# A nanobody against a bacterial four helix bundle protein

The surface this nanobody covers on its target, a bacterial four helix bundle protein, is made of neighbouring helices, their adjoining loops and part of the C-terminal tail. Every statement about binding comes from a computed assessment of a modelled structure, with nothing measured.

Target sequence: MKNYKELEVWQKAKGFAVEMYRVTESFPRTEQFGLTSQIRRAATSIAANIAEGWGRGTTGEYIHFLMIARGSSMEVETHLIIAAELGYLNEKPLDEFQERIQRIGQMLNRLIQVLKGRETTRGGRSAKPEPRTPNPESRS

Starting nanobody: EVQLVESGGGLVQPGRSLTLSCAASGFIDSFLTVGWYRQAPGKQRELVAAIFNESTDYADSVKGRFTISRDNAKNSIYLQMNSLRPEDTALYYCAAVELRNIEDYWGQGTQVTVSS

Backbone model:
């Protein structure tokens, strides 16, 4: 059966969350219920919302949960920047994590954009019109 | 390359039925969503019916009259259109989003005209 586990963005988000658990093990114990907890929660939320949106069964609900996942990716990046400025995380790992977050965000944006193009007006109100030209949309 | 080819359109009288077919050159169970869209002259394209996961979604204007289905063995997606109205007149497109690459595929469209 095809499901959310076959989505590359879910696989990347899940792998990223696992890495955030490992990285935050080195954080000071004073952060156990602070920055460590917040990073782990935000990171797992990315993959969790991708999965939950799939379980809701409509395109509109999936878009909603994907947007929540995108918000969580920005939250974890913010926490990682703060962690780096506090000296918990070196510059090179931060750059690597930001690249992974950026990749996840791009994949979420692409998925959201494609699904919004499918979810057109229901009550006579238009979504942004998408011209049907011979331009292959798979090129992005 | 995935290609989607619609067929089954035509001119019909109000109250009659049509079945639209969409043949896919790719394996259709790898699609995240498949569906039918329509565009009437001077109007924007709108969703008619879609299958996402195992759930179906219909535009309010066609609920109870249209049924979407898929046949994985034939790599085909169908739209059964009953009790057709002049307002259903449009160019009908089959569309799909591929699961792994999130690639967007559209057919060329098949015309449905409901008129006396």
């Amino acid at each position: 059966m095809k499901n959310y586990k076959e989505l590359e963005v879910w696989q990347k988000a899940k792998g990223f969350a696992v890495e955030m658990y490992r990285v935050t093990e080195s954080f000071p114990r004073t952060e156990q219920f602070g920055l460590t907890s917040q990073i782990r929660r935000a990171a797992t939320s990315i993959a969790a919302n991708i999965a939950e949106g799939w379980g809701r069964g409509t395109t509109g609900e999936y878009i909603h949960f994907l947007m929540i996942a995108r918000g969580s990716s920005m939250e974890v990046e913010t926490h990682l920047i703060i962690a780096a400025e506090l000296g918990y995380l070196n510059e090179k790992p931060l750059d690597e994590f930001q690249e992974r977050i950026q990749r996840i965000g791009q994949m979420l944006n692409r998925l959201i954009q494609v699904l919004k193009g499918r979810e057109t007006t229901r009550g006579g109100r238009s979504a942004k019109p998408e011209p049907r030209t011979p331009n292959p949309e798979s090129r992005s | 390359e995935v290609q989607l080819v619609e067929s089954g359109g035509g001119l019909v009288q109000p109250g009659r039925s049509l079945t639209l077919s969409c043949a896919a050159s790719g394996f259709i169970d790898s699609f995240l969503t498949v569906g039918w869209y329509r565009q009437a002259p001077g109007k924007q394209r709108e969703l008619v019916a879609a299958i996402f996961n195992e759930s179906t979604d219909y535009a309010d204007s066609v609920k109870g009259r249209f049924t979407i289905s898929r046949d994985n063995a034939k790599n085909s997606i169908y739209l059964q259109m009953n009790s057709l109205r002049p307002e259903d007149t449009a160019l009908y497109y089959c569309a799909a989003v591929e699961l792994r690459n999130i690639e967007d595929y559209w057919g060329q469209g098949t015309q449905v005209t409901v008129s006396s």

Numbering runs sequentially along each chain, without an antibody scheme. The starting design, which cannot be placed reliably on the target, is the first running best.

## The surface around target W54

The first candidate combines N to G at position 53, in CDR2, with I to L at position 102, in CDR3. Neither original residue has assignable contacts. Predicted binding is essentially unchanged. The placement remains uncertain, so there is no structural explanation, and the start is retained.

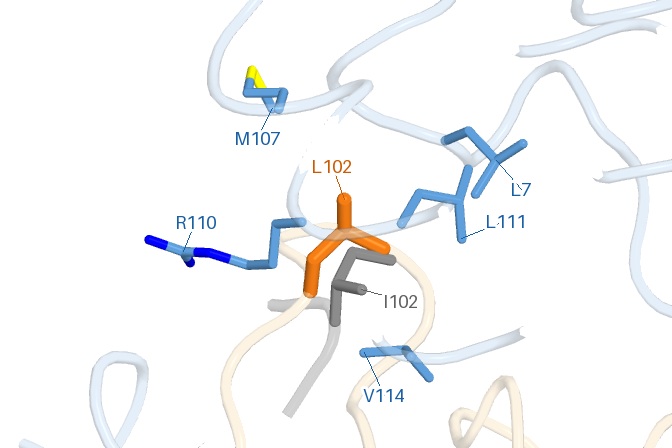
I to L at position 102 near target R110, L111 and V114, with the old side chain gray, the new one orange and target residues blue. Dashes in these pictures mark polar contacts in a single prediction; a bond that most other predictions lack is treated as absent in the text.

Next, the same unplaced start receives N to Y at position 53 and A to S at position 95, in CDR3. The pair is predicted to be tolerated, without gain, and is set aside. Binder Y53 lies against target W54 and binder S95 hydrogen bonds to target R118, but plausible contacts evidently do not ensure a better prediction.

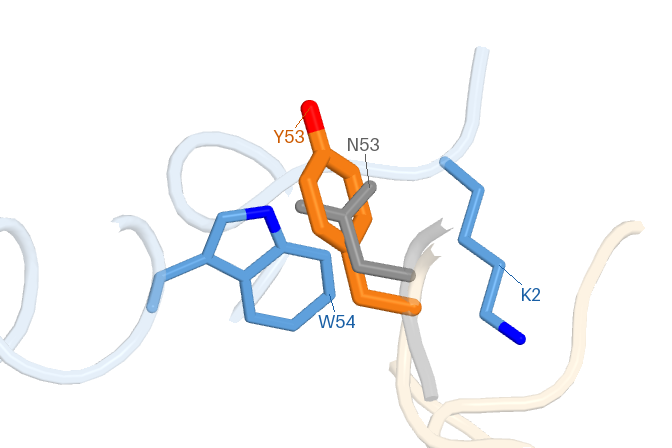
N to Y at position 53, with target K2 and W54.

Another candidate makes only N to Q at position 53 of the start. Predicted binding is improved, and this becomes the running best. The glutamine rests on target W54 and hydrogen bonds to its backbone. Being one methylene longer than asparagine probably brings the amide within reach.

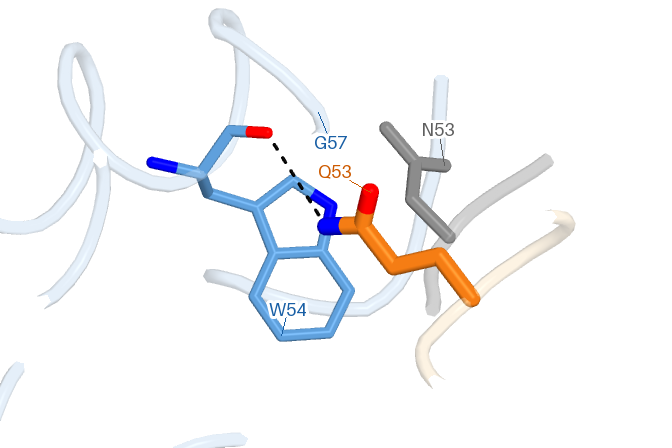
N to Q at position 53, with target W54 and G57.

F to K at position 52 replaces a CDR2 ring that sits against target G57, T58, Y62 and L115. The result is a far poorer predicted binder, with no dependable placement. A flexible, charged side chain probably suits this partly hydrophobic patch badly.

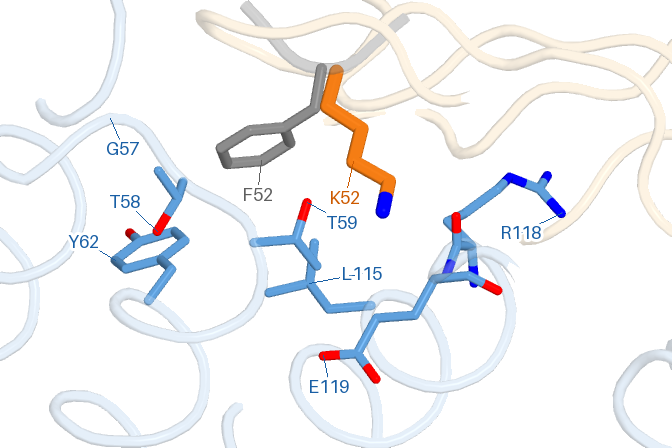
F to K at position 52, laid onto the earlier pose, with target G57, T58, Y62 and L115.

In CDR1, L to F at position 32 enlarges a side chain that touches target W54. Predicted binding is reduced. The new contacts cannot be read, though the rigid ring may not fit where leucine does.

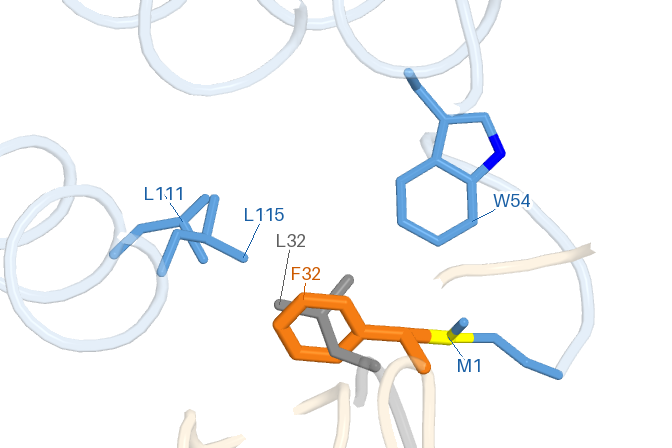
L to F at position 32, with target W54, L111 and L115.

## The region of target R118

T to E at position 33, in CDR1, comes with D to V at position 104, in CDR3. The threonine lies against target R118 and hydrogen bonds to it, while the aspartate forms a salt bridge with it. Together the replacements are predicted to be damaging. No clear binding geometry remains, possibly because both partners of the arginine are altered.

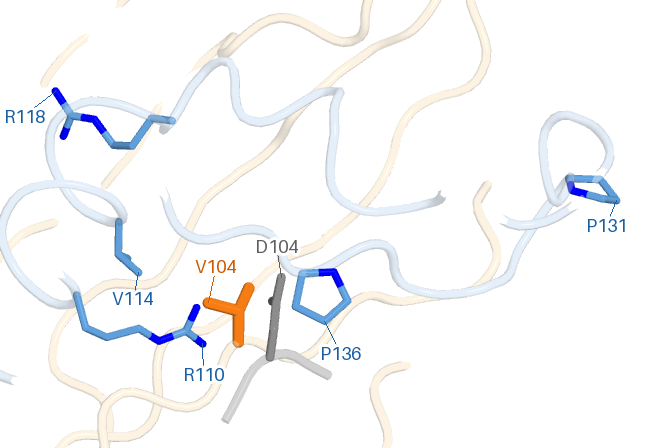
D to V at position 104, with target R110, V114 and R118.

Made alone, T to E at position 33 exchanges the hydroxyl that bonds to target R118 for a carboxylate. Predicted binding is greatly reduced, and the placement is again unresolved. A nearby arginine does not guarantee a salt bridge, and the charge may instead be partly buried. The previous candidate's milder loss hints that removing binder D104 relieves some crowding of negative charge.

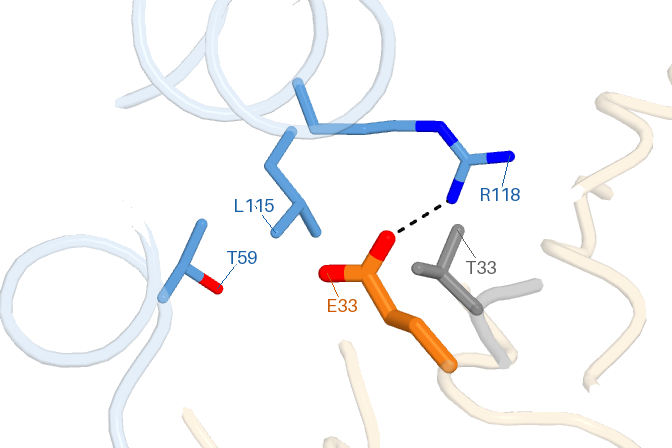
T to E at position 33, with target T59, L115 and R118.

T to Q at position 33 alters the same contact, alongside N to Y at position 101, a CDR3 residue that grazes target E8. Predicted binding is about the same, so the running best stands. In a shifted pose, binder Q33 brushes target L115 and binder Y101 leans on target E8, while contacts with target G117, T120 and P131 disappear. A neutral amide may be easier to accommodate than glutamate, although the tyrosine could be masking a cost.

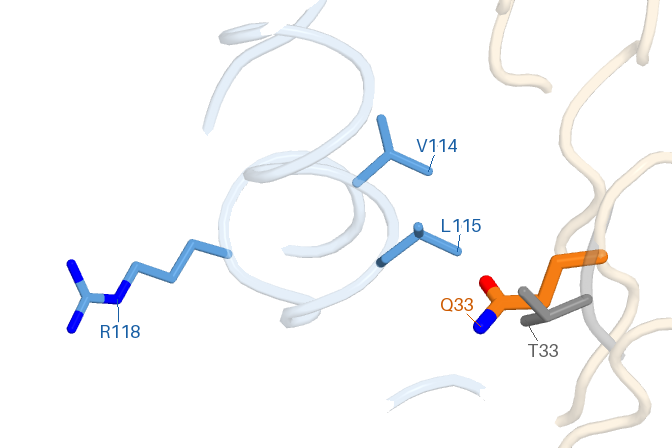
T to Q at position 33, with target V114, L115 and R118.

## Along CDR2

Q to F at position 53 replaces the residue that touches target W54 and bonds to its backbone. This candidate is a poorer predicted binder and has no trustworthy placement. Phenylalanine cannot supply that side-chain hydrogen bond, which supports the idea that a well-positioned amide matters more than bulk.

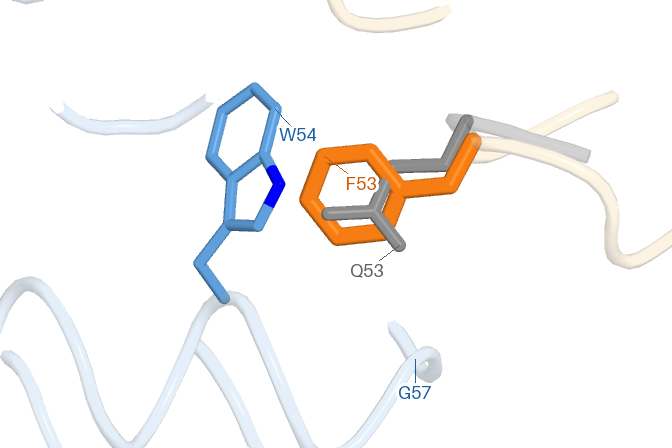
Q to F at position 53, with target W54 and G57.

D to N at position 57 neutralizes a side chain resting on target T120. The replacement is predicted to be advantageous and joins Q53 in the running best. The nanobody shifts, and its N57 hydrogen bonds to target T59. Binder L32, Y37 and F52 gain packing against target L111, G117 and W54 respectively, while some packing on target R118 and T120 is lost. An amide sheds water more readily than a carboxylate, which may favor this seating.

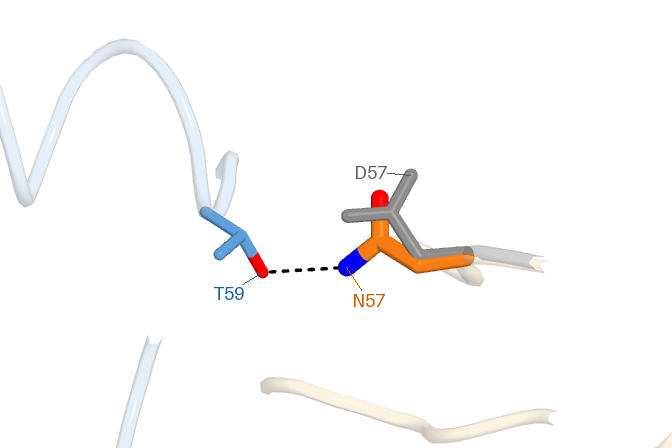
D to N at position 57 beside target T59, with the old binder laid onto the new pose.

## Target W54 and its flanking patches

Q to G at position 53 is paired with L to I at position 99, in CDR3. The glutamine now touches target G57 and still bonds to the target W54 backbone, while the leucine meets target E6, L7 and W54. Predicted binding is sharply reduced. Binder G53 only skims target N3 and W54, and binder I99 contacts target N3, E6 and L7. The shifted pose gains a salt bridge to target R110 but separates binder F52 from target L115. The lost hydrogen bond is a possible cause, though this pair alone cannot establish it.

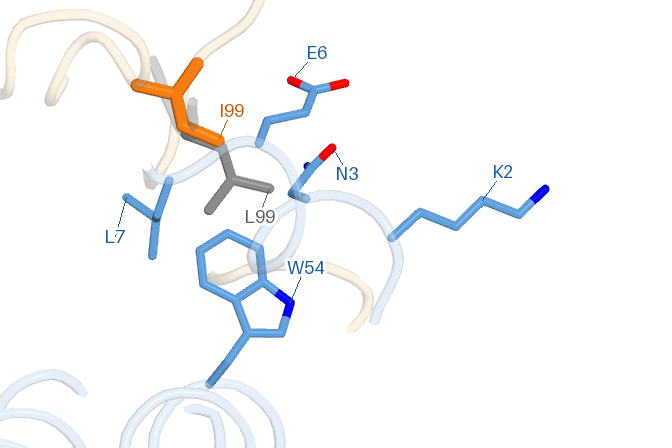
L to I at position 99 in the paired candidate, with target N3, E6, L7 and W54.

By itself, L to I at position 99 moves the branch point of the side chain facing target E6, L7 and W54. It is predicted to be tolerated but is not carried forward. Isoleucine keeps those partners, although a shift takes binder L32 off target L111 and brings binder D29 against target K2. The preceding loss therefore points to glycine at position 53.

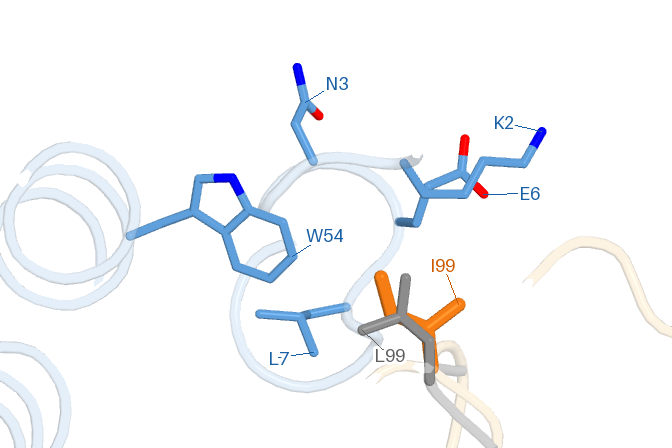
L to I at position 99 alone, with target E6, L7 and W54.

L to R at position 99 changes the chemistry facing those same target residues. A much poorer predicted binder results, and its position cannot be settled. Despite the acidic target E6, the site seems to prefer a compact hydrocarbon against target L7 and W54.

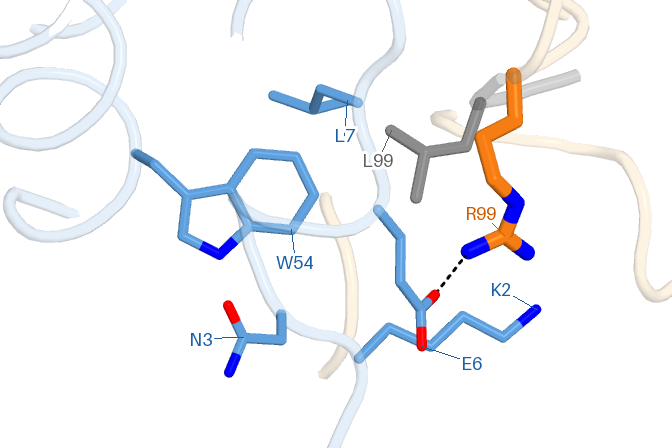
L to R at position 99, with target K2, E6, L7 and W54.

F to W at position 31, in CDR1, accompanies F to M at position 52. Binder F31 has no consistent partner, whereas binder F52 now spans target W54, G57, T58, T59, Y62 and L115. The combination is predicted to be severely damaging and leaves no interpretable interface. Losing the ring at 52 is the likelier cause, but the tryptophan may contribute.

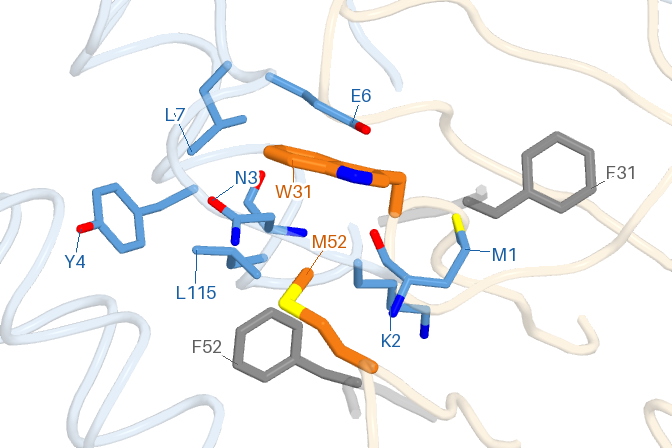
F to W at position 31 and F to M at position 52, laid onto the earlier pose, with target K2, Y4, L7 and L115.

F to I at position 52 keeps a hydrophobic residue facing that same broad patch. Predicted binding is greatly reduced, with no reliable placement. Taken with lysine and methionine, this suggests that the site needs a flat aromatic shape as well as hydrophobicity.

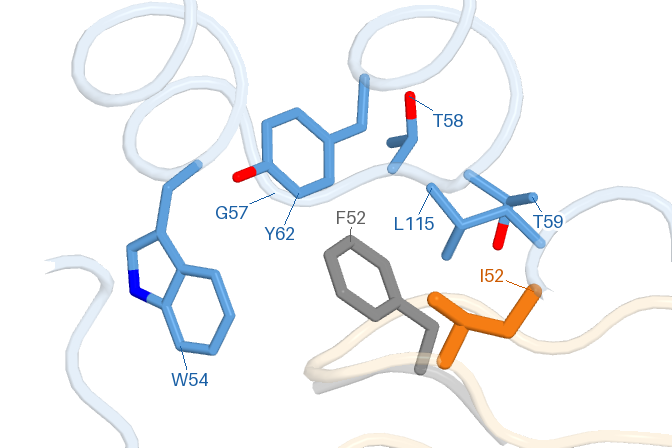
F to I at position 52, laid onto the earlier pose, with target W54, T58, Y62 and L115.

## The target's tail and the interface rim

In CDR3, N to T at position 101 comes with E to D at position 103. The old residues make only glancing contact, with target E8 and G123 respectively. This is a better predicted binder, and both replacements enter the running best. As the pose adjusts, binder D103 forms salt bridges with target R110 and R125 and lies against the latter, while binder T101 just reaches target R110. The shorter acid may sit better between the arginines, but neither replacement is tested alone.

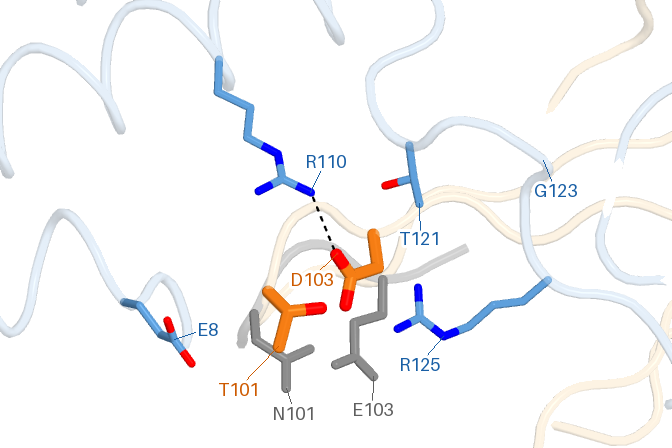
N to T at position 101 and E to D at position 103, with target E8, R110, G123 and R125.

Y to R at position 105 replaces a CDR3 ring lying against target R125. Predicted binding is reduced. The new arginine finds no lasting partner, perhaps because like charges repel. The nanobody moves, gaining hydrogen bonds to target R118 and G57 but losing its R45 salt bridge to target E119 and its F52 contact with target W54.

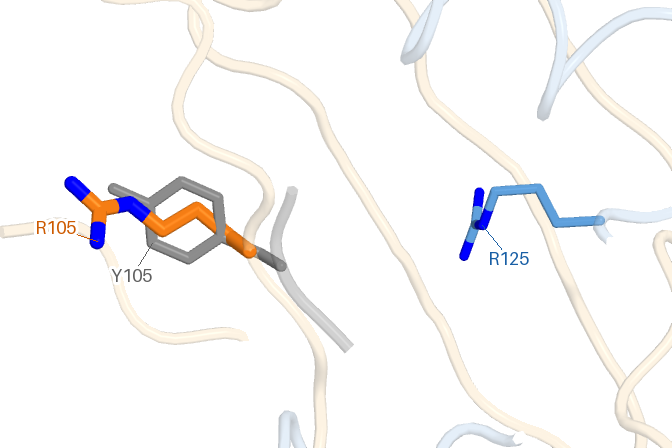
Y to R at position 105, with target R125.

D to F at position 29, in CDR1, is combined with S to G at position 55, in CDR2. The aspartate has no persistent contact, and the serine rests on target T58. The candidate is a far poorer predicted binder. It adopts a different pose in which neither new residue steadily engages the target. Glycine may loosen CDR2, although the two effects cannot be separated.

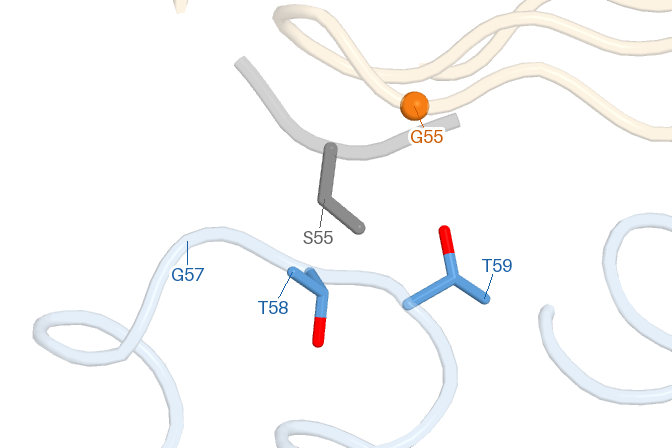
S to G at position 55, with target G57, T58 and T59.

## The whole interface

The best design overall carries Q53, N57, T101 and D103. Its predicted binding is greatly improved over the start, and its interface is modelled with moderate confidence.

Final nanobody: EVQLVESGGGLVQPGRSLTLSCAASGFIDSFLTVGWYRQAPGKQRELVAAIFQESTNYADSVKGRFTISRDNAKNSIYLQMNSLRPEDTALYYCAAVELRTIDDYWGQGTQVTVSS

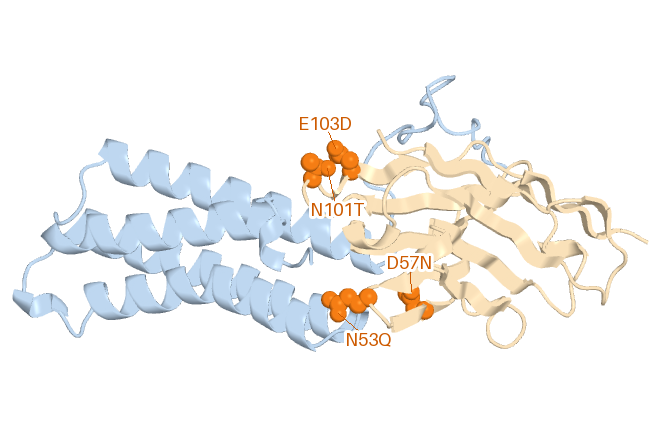
The final complex, with the target pale blue, the binder pale orange and side chains that differ from the start as orange spheres.

The predictions favor a binder that surrounds target W54 with phenylalanine at 52, glutamine at 53 reaching the backbone, leucine at 32, and leucine or isoleucine at 99. They prefer a neutral amide at 57, beside target T59. Toward the tail, they favor aspartate at 103 between target R110 and R125, accompanied by threonine at 101, and tyrosine at 105 against target R125. In the model, binder I102 also covers target L111 and V114, while binder R100 and R45 pair with target E8 and E119 respectively.

The predictions disfavor positive charge at binder positions 52, 99 and 105, glutamate at 33, phenylalanine at 32 or 53, glycine at 53, and loss of the aromatic ring at 52.